A binder at this site on the Activator of Hsp90 ATPase homologue 1/2-like C-terminal domain-containing protein from Micrococcales meets a mixed surface, where helices and loops set aromatic and aliphatic side chains beside charged ones. Covering the nonpolar groups releases water favorably, but covering a charge is costly unless a partner replaces that water. The binder here is a nanobody, numbered sequentially rather than by an antibody scheme. All structures and binding changes come from a model's prediction and scoring of the interface, with no laboratory measurement.

Target sequence: MTMDGTSTNDPATRGIAPDGRTAGTVLGALRLDGSASVTFRRGYPTDPADLWDAVTKPGRLARWLGPVYGDLVPGGRFELRMGADDSASDQNATGVVQSCDPPRSFAVEWCFPGERPSEVEVRVEPAPASDVGERAVLVLVHTRLETAQAVGYGAGWHTSLDQLADHLAGIAIRDWDARFTELIPAYRAAAAPD

Starting nanobody: EVQLVESGGGLVQPGGSLRLSCVGSGRDVGKYSMGWYRQAPGQEPEFLARISPSGSTSYADSVKGRFTISRDLAKSTVYLQMDYLKPEDTAVYYCNARRPFSADAAWGQGTQVTVSS

Here is the predicted structure of the unmutated complex.
């Protein structure tokens, strides 16, 4: 962060920090055509097997995304706790694991309180031979969103994927809300009609 | 939904301390990521500190070691303890509440802190 920047309950003087701090950061792709989807393609300086482990094992996920519970096989149910580590929390994402093809991909139904069900697909691929320093690519696609959700999920997954990079680098996980707030103006601009 | 009211601001001499409070409606503050920000006239808002629903805290480098965020869930209140205050800390201080993946946050109306000899 800094910068929730300026994410305010609409104070008239809210300035958005210039996005110079986002230089070199590629935004997720938003598609808005009656519904919404967000797509990320990120290279990481680790092996595909390590990246797969980081995005599928509950012990790894807990370090950068949040505690995960449930039966993590096709047809099983999962619960990702994005707030208090409490099954009664209203900030738990839940759903069904729709498919899992280790070590390449999985897809889940994504149910968050107050939202219609949506879908998240994650793929792990070896990095193209020409990529320096990056040995694996993560592709994340969140589909069947409502158009009003695109900015929040765009900035939100962007932030979480930055935290994944911190985890893989073995360094302190950056503040989620600070980074999220910093990214909101860019995603609002990306979602705006031309 | 959650409504926030800050208090505890005032006039303090350099080197002094203040504790700000942010009271939320009901018992919901523990379900939100709660943050403190400040804004001086003519400047952009500055992030200061945040406490996640799990209780994890983070701080801006400019206040690390001087400011401490904490909460009392029974009182639905988040605090910002500010020590070793400097004239540069003069600003309106705001708290906010944010749910995961929400582009919008709830904000309080702010409380003035003035650090002056």
């Amino acid at each position: 962060m800094t910068m929730d920047g300026t994410s305010t309950n609409d104070p008239a003087t809210r300035g958005i920090a210039p996005d110079g701090r986002t230089a070199g950061t590629v935004l997720g792709a938003l598609r808005l055509d009656g519904s919404a989807s967000v797509t990320f393609r990120r290279g990481y300086p680790t092996d595909p097997a390590d990246l797969w482990d980081a995005v599928t094992k509950p012990g790894r996920l807990a370090r950068w995304l949040g505690p995960v519970y449930g039966d993590l096989v096709p047809g099983g149910r999962f619960e990702l706790r994005m707030g208090a580590d409490d099954s009664a929390s209203d900030q738990n994402a839940t759903g069904v694991v729709q498919s899992c093809d280790p070590p390449r991909s999985f897809a889940v139904e994504w149910c968050f309180p107050g939202e219609r069900p949506s879908e998240v697909e994650v793929r792990v691929e070896p990095a193209p031979a020409s990529d320096v320093g990056e040995r694996a690519v993560l592709v994340l696609v969140h589909t069947r969103l409502e158009t009003a959700q695109a900015v929040g999920y765009g900035a939100g997954w962007h932030t979480s994927l930055d935290q994944l990079a911190d985890h893989l680098a073995g360094i302190a996980i950056r503040d989620w809300d600070a980074r999220f707030t910093e990214l909101i103006p860019a995603y609002r601009a990306a979602a705006a009609p031309d | 939904e959650v409504q926030l009211v800050e208090s505890g601001g005032g006039l303090v001499q350099p080197g002094g301390s203040l504790r700000l409070s942010c009271v939320g409606s009901g018992r919901d503050v523990g379900k939100y990521s709660m943050g403190w920000y400040r804004q001086a006239p003519g400047q952009e808002p500055e992030f200061l500190a945040r406490i996640s629903p799990s209780g994890s805290t983070s701080y801006a480098d400019s206040v690390k070691g001087r400011f401490t965020i904490s909460r009392d869930l029974a009182k639905s209140t988040v605090y910002l303890q500010m020590d070793y205050l400097k004239p540069e800390d003069t600003a309106v201080y705001y708290c906010n509440a944010r749910r995961p993946f929400s582009a919008d946050a709830a904000w309080g109306q702010g409380t003035q802190v003035t650090v002056s000899s």

Each design mutates the incumbent, the best nanobody so far, and is compared with it. Design 1 combines S33->Y in CDR1 with F101->S in CDR3 and is predicted to weaken binding greatly. In the incumbent, S33 hydrogen-bonds to target D177, while F101 lies against target M82, Y153, G156 and W157. The variant cannot be placed reliably, so either the lost ring or the added bulk at 33 could be responsible.

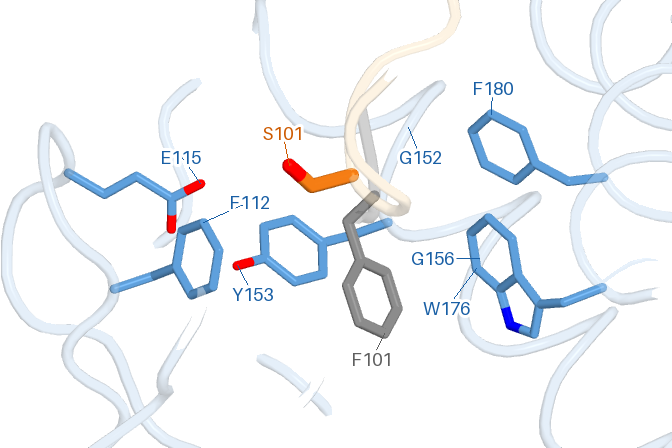
F101->S laid onto the earlier pose near target F112, Y153 and W176, with the old side chain gray, the new one orange and target residues blue. The close-ups each come from a single predicted structure, whose polar contacts are dashed; the text counts only contacts that most of the models share.

Design 2, K31->L with A105->Q, is inferior by the score. Binder K31 had a backbone hydrogen bond to target Q91, and A105 had no stable partner. Leucine could in principle keep a backbone bond, and with no dependable pose the loss goes unexplained.

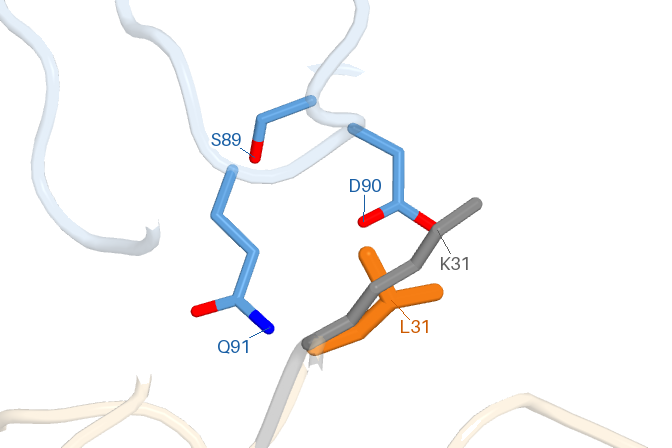
K31->L laid onto the earlier pose beside target S89, D90 and Q91.

Design 3 introduces S33->N and F101->N and is predicted to weaken binding. Its pose is also uncertain. A small polar amide is probably a poor substitute for a ring among the target's nonpolar groups, although the mutation facing target D177 may contribute.

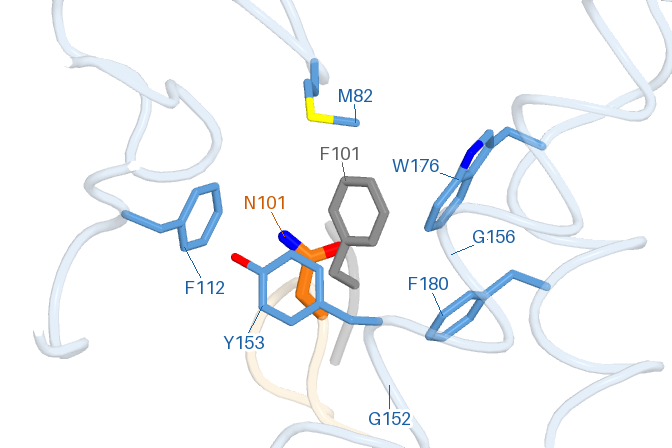
F101->N near target M82, F112, Y153 and W176.

P100->N, in design 4, leaves predicted binding essentially unchanged. The CDR3 proline rested against target M82, Q91 and F112. In a shifted pose, asparagine hydrogen-bonds to the M82 backbone and to Q91, and touches W176. The new bonds may only repay the cost of desolvating the amide, and the incumbent stays.

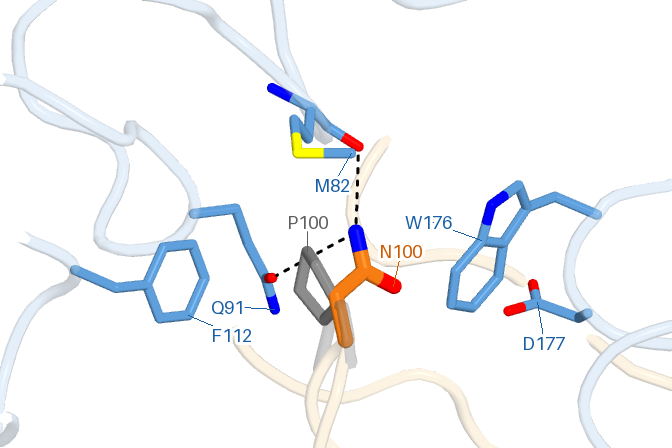
P100->N among target M82, Q91, F112 and W176.

Design 5 carries R98->H and scores level with the incumbent. Histidine lies against target F180 as arginine did, suggesting that this CDR3 contact does not require a guanidinium group. Binder F101 also reaches target W110, without evident benefit.

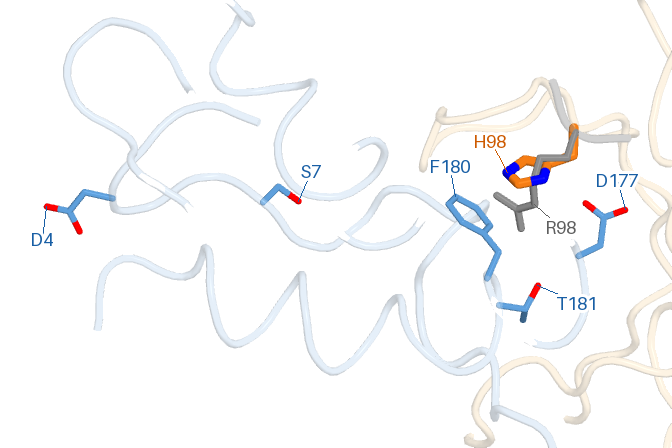
R98->H near target D177, F180 and T181.

With R98->K and A106->N, design 6 again makes little difference to the score. The pose shifts, lysine only grazes target F180 and T181, and binder F101 picks up target W110. Neither residue at 106 finds a lasting partner. Close packing at 98 appears dispensable, and neither mutation is kept.

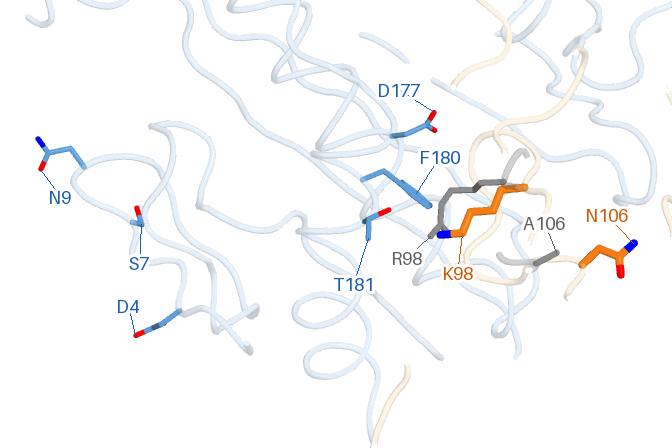
R98->K and A106->N, with target D177, F180 and T181 nearby.

Design 7 pairs S52->R in CDR2 with F101->W and is predicted to strengthen binding greatly. Where serine had no regular contact, arginine forms salt bridges with target D175 and D177. Tryptophan keeps the phenylalanine's partners and adds target L65 and W176. The pose shifts, bringing binder K31 into a salt bridge with target D90, while binder R99 loses its hydrogen bond to the D90 backbone. Charge pairing and greater nonpolar burial are both plausible causes, and their shares cannot be separated. This design becomes the incumbent.

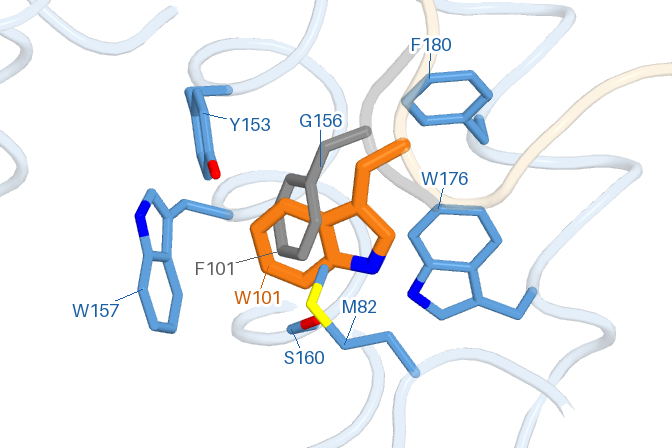
F101->W among target M82, Y153, G156, W157 and W176.

Design 8 adds S54->D and P100->R and is superior by the score. The previously unengaged CDR2 position 54 now touches target A84. Arginine gives up proline's contact with target Q91, but lies along M82 and W176 and donates a hydrogen bond to the M82 backbone, which proline cannot do. As the pose adjusts, binder W101 trades target L65 for W110 and F112, and binder S58 loses its bond to target D175. Both mutations pass into the new incumbent.

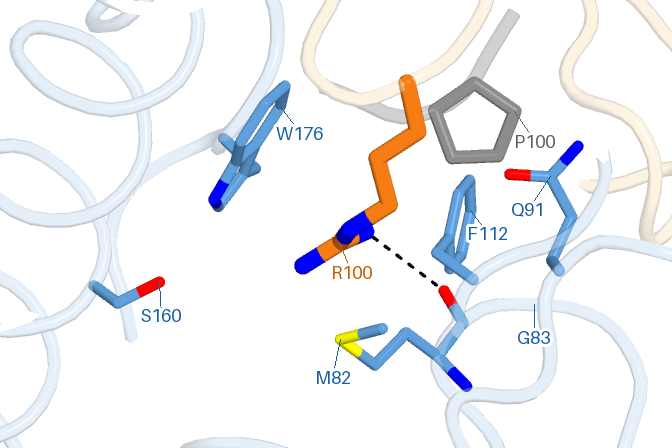
P100->R beside target M82, G83, Q91 and W176.

Design 9, R52->S with A103->P, is predicted to weaken binding. Serine offers one hydrogen bond to target D177 in place of two salt bridges. In CDR3, proline retains alanine's contact with target V151 and its backbone bond to R188, and adds G152 and I184. The lost charge pairing is a likely cause, though proline may also strain the loop.

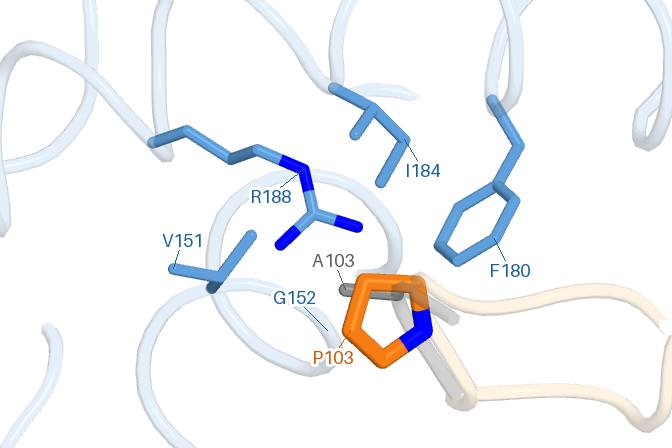
A103->P near target V151, G152, I184 and R188.

R52->N and R98->Y make design 10 far inferior by the score. Asparagine holds neither target aspartate. Tyrosine leaves target F180 to hydrogen-bond with D177, and in the shifted pose binder S33 loses its own bond to that residue. A neutral hydroxyl seems not to compensate for the missing arginine at 52.

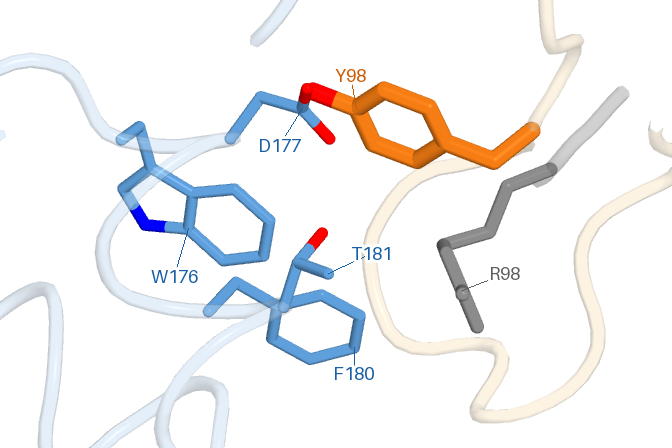
R98->Y near target W176, D177, F180 and T181.

Design 11 makes two CDR2 mutations, R50->H and D54->H, with no appreciable change in predicted binding. H50 keeps arginine's packing against target D177, touches A178 and hydrogen-bonds to D175. H54 adds target G83 to the A84 contact. Binder S58 regains target D175, but binder K31 slips off target D90. Neither original charge seems essential, and the incumbent stands.

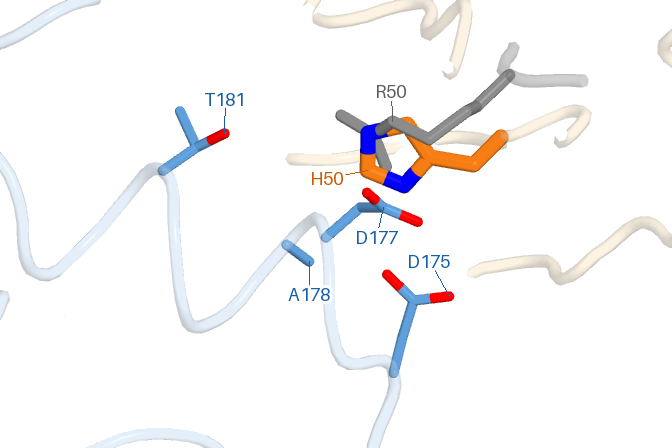
R50->H beside target D175, D177 and A178.

In design 12, R100->P and A103->P are predicted to weaken binding sharply. P100 touches only target Q91, forfeiting the M82 backbone bond and the packing on M82 and W176. P103 still meets target V151 and R188. Since design 9 shares that proline and loses less, position 100 probably matters here, although two added prolines may distort the loop together.

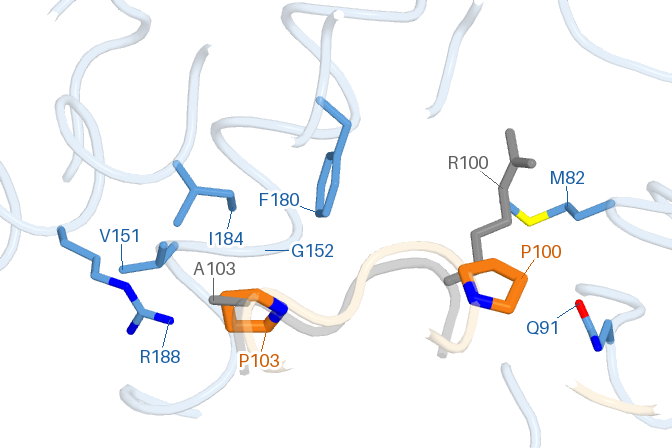
R100->P and A103->P with target M82, Q91, V151 and R188.

Design 13, S33->T alone, is far superior by the score. The contacts do not explain this: serine hydrogen-bonded to target D177, whereas threonine merely brushes it. Binder S58 recovers its bond to target D175, but it also does so in designs 11 and 12 without an overall gain. The branched side chain may steady the neighboring loops. T33 joins the incumbent.

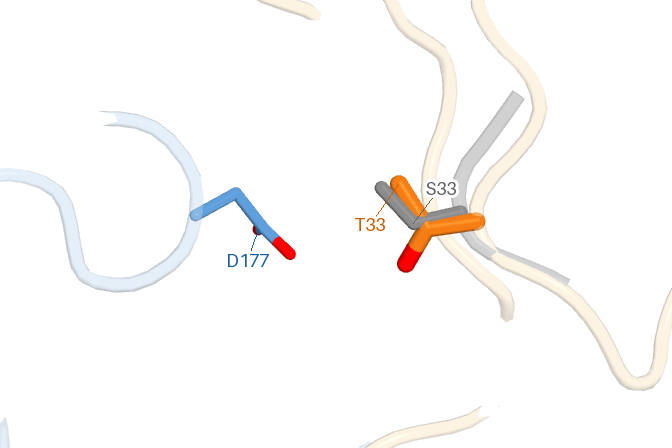
S33->T next to target D177.

For design 14, T33->L with R99->G, the prediction is much weaker binding. Binder R99 made a salt bridge with target D90 and hydrogen bonds to the backbones of D90 and P113. Glycine supplies none of these and may loosen CDR3. Leucine presses a nonpolar group against charged target D177, and the pose shifts. Either mutation could be costly.

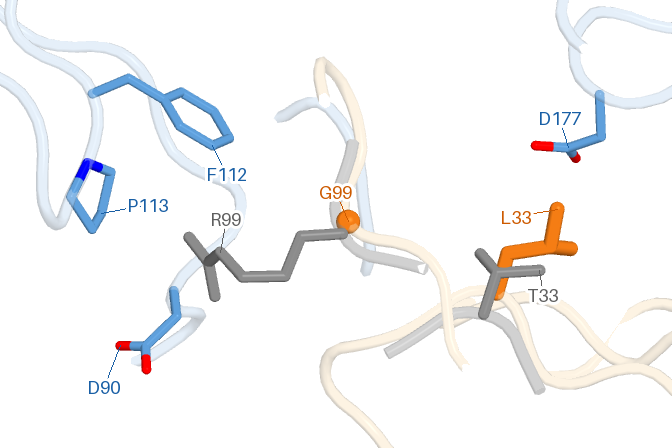
R99->G and T33->L with target D90, F112, P113 and D177.

Design 15 combines R100->T and A103->L and proves far inferior by the score. Threonine keeps the bond to the target M82 backbone and engages Q91, but loses W176. Leucine covers target V151, G152 and I184, yet the backbone bond to R188 disappears. The shifted pose brings new salt bridges from binder CDR1 to target D86 and D90, which apparently cannot offset the disturbance in CDR3.

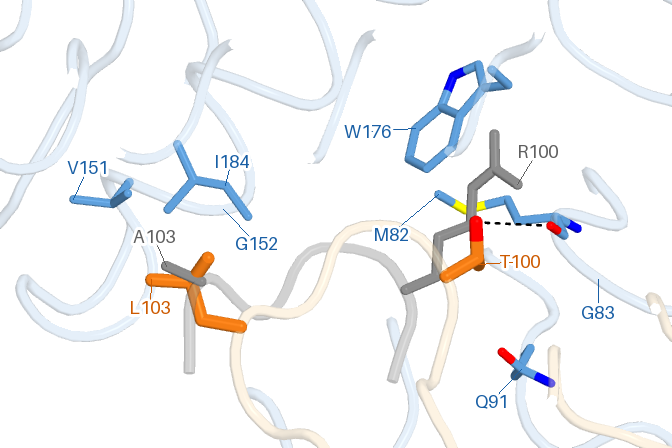
R100->T and A103->L with target M82, Q91, V151, W176 and I184.

R52->S and W101->L, in design 16, are predicted to weaken binding severely. They remove the arginine that paired with target D175 and D177 and the indole that met M82, W110, F112, Y153, G156 and W157. No trustworthy pose emerges. The loss exceeds that of design 9, which also has S52, hinting that leucine cannot fill the ring's place.

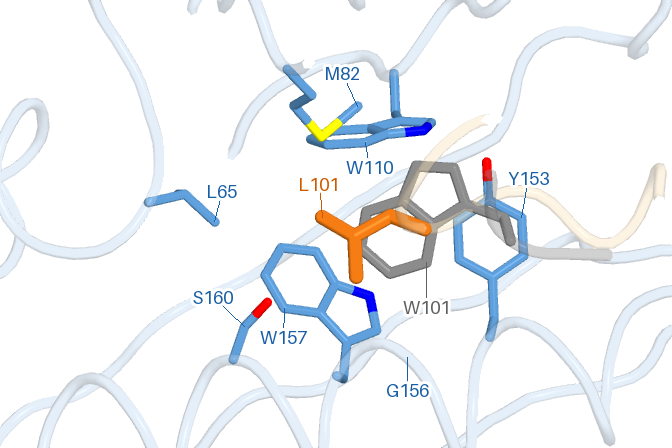
W101->L among target M82, W110, Y153 and W157.

Design 17, S102->T, scores about the same as the incumbent. Serine skims target G152 and F180, and threonine skims only F180. The extra methyl appears to find little to bury, and it is not retained.

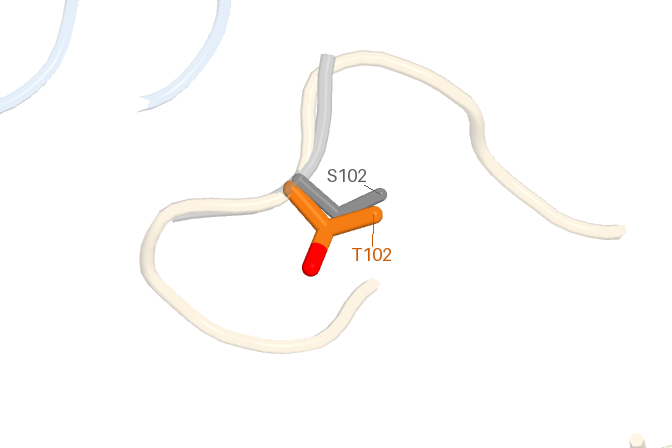
S102->T, with no target residue close enough to be drawn.

The best overall is design 13, carrying S33->T, S52->R, S54->D, P100->R and F101->W. It is far superior to the start by the score, and its interface is modelled with confidence.

Its sequence: EVQLVESGGGLVQPGGSLRLSCVGSGRDVGKYTMGWYRQAPGQEPEFLARIRPDGSTSYADSVKGRFTISRDLAKSTVYLQMDYLKPEDTAVYYCNARRRWSADAAWGQGTQVTVSS

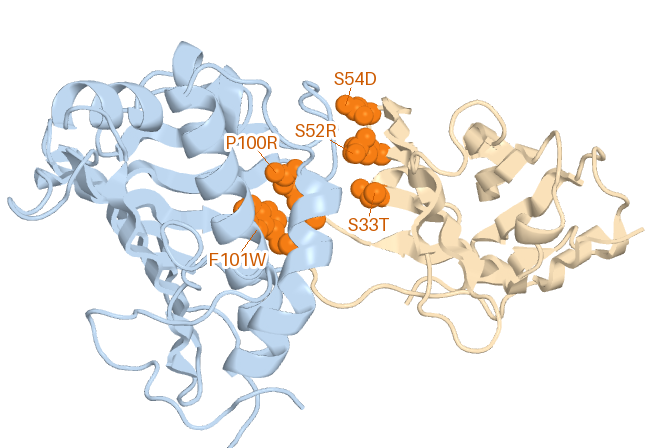
The final complex, with the target pale blue, the binder pale orange and side chains that differ from the start as orange spheres.

For this target, the predictions favor a large aromatic side chain at binder position 101, with tryptophan filling the space lined by target M82, W110, F112, Y153, G156 and W157. Around it they favor three binder arginines: R52 for target D175 and D177, R99 for D90, and R100 for the M82 backbone and W176. They prefer threonine at 33, the only gain traced to a single mutation, and alanine at 103, which together with binder D104 engages target R188. Binder positions 50, 54, 98 and 102 tolerate some substitution.

The predictions disfavor small or aliphatic residues at 101, neutral ones at 52, glycine at 99, tyrosine, asparagine or leucine at 33, and proline or leucine at 103. Each of these warnings rests on paired mutations, so it is less certain than the preference for T33.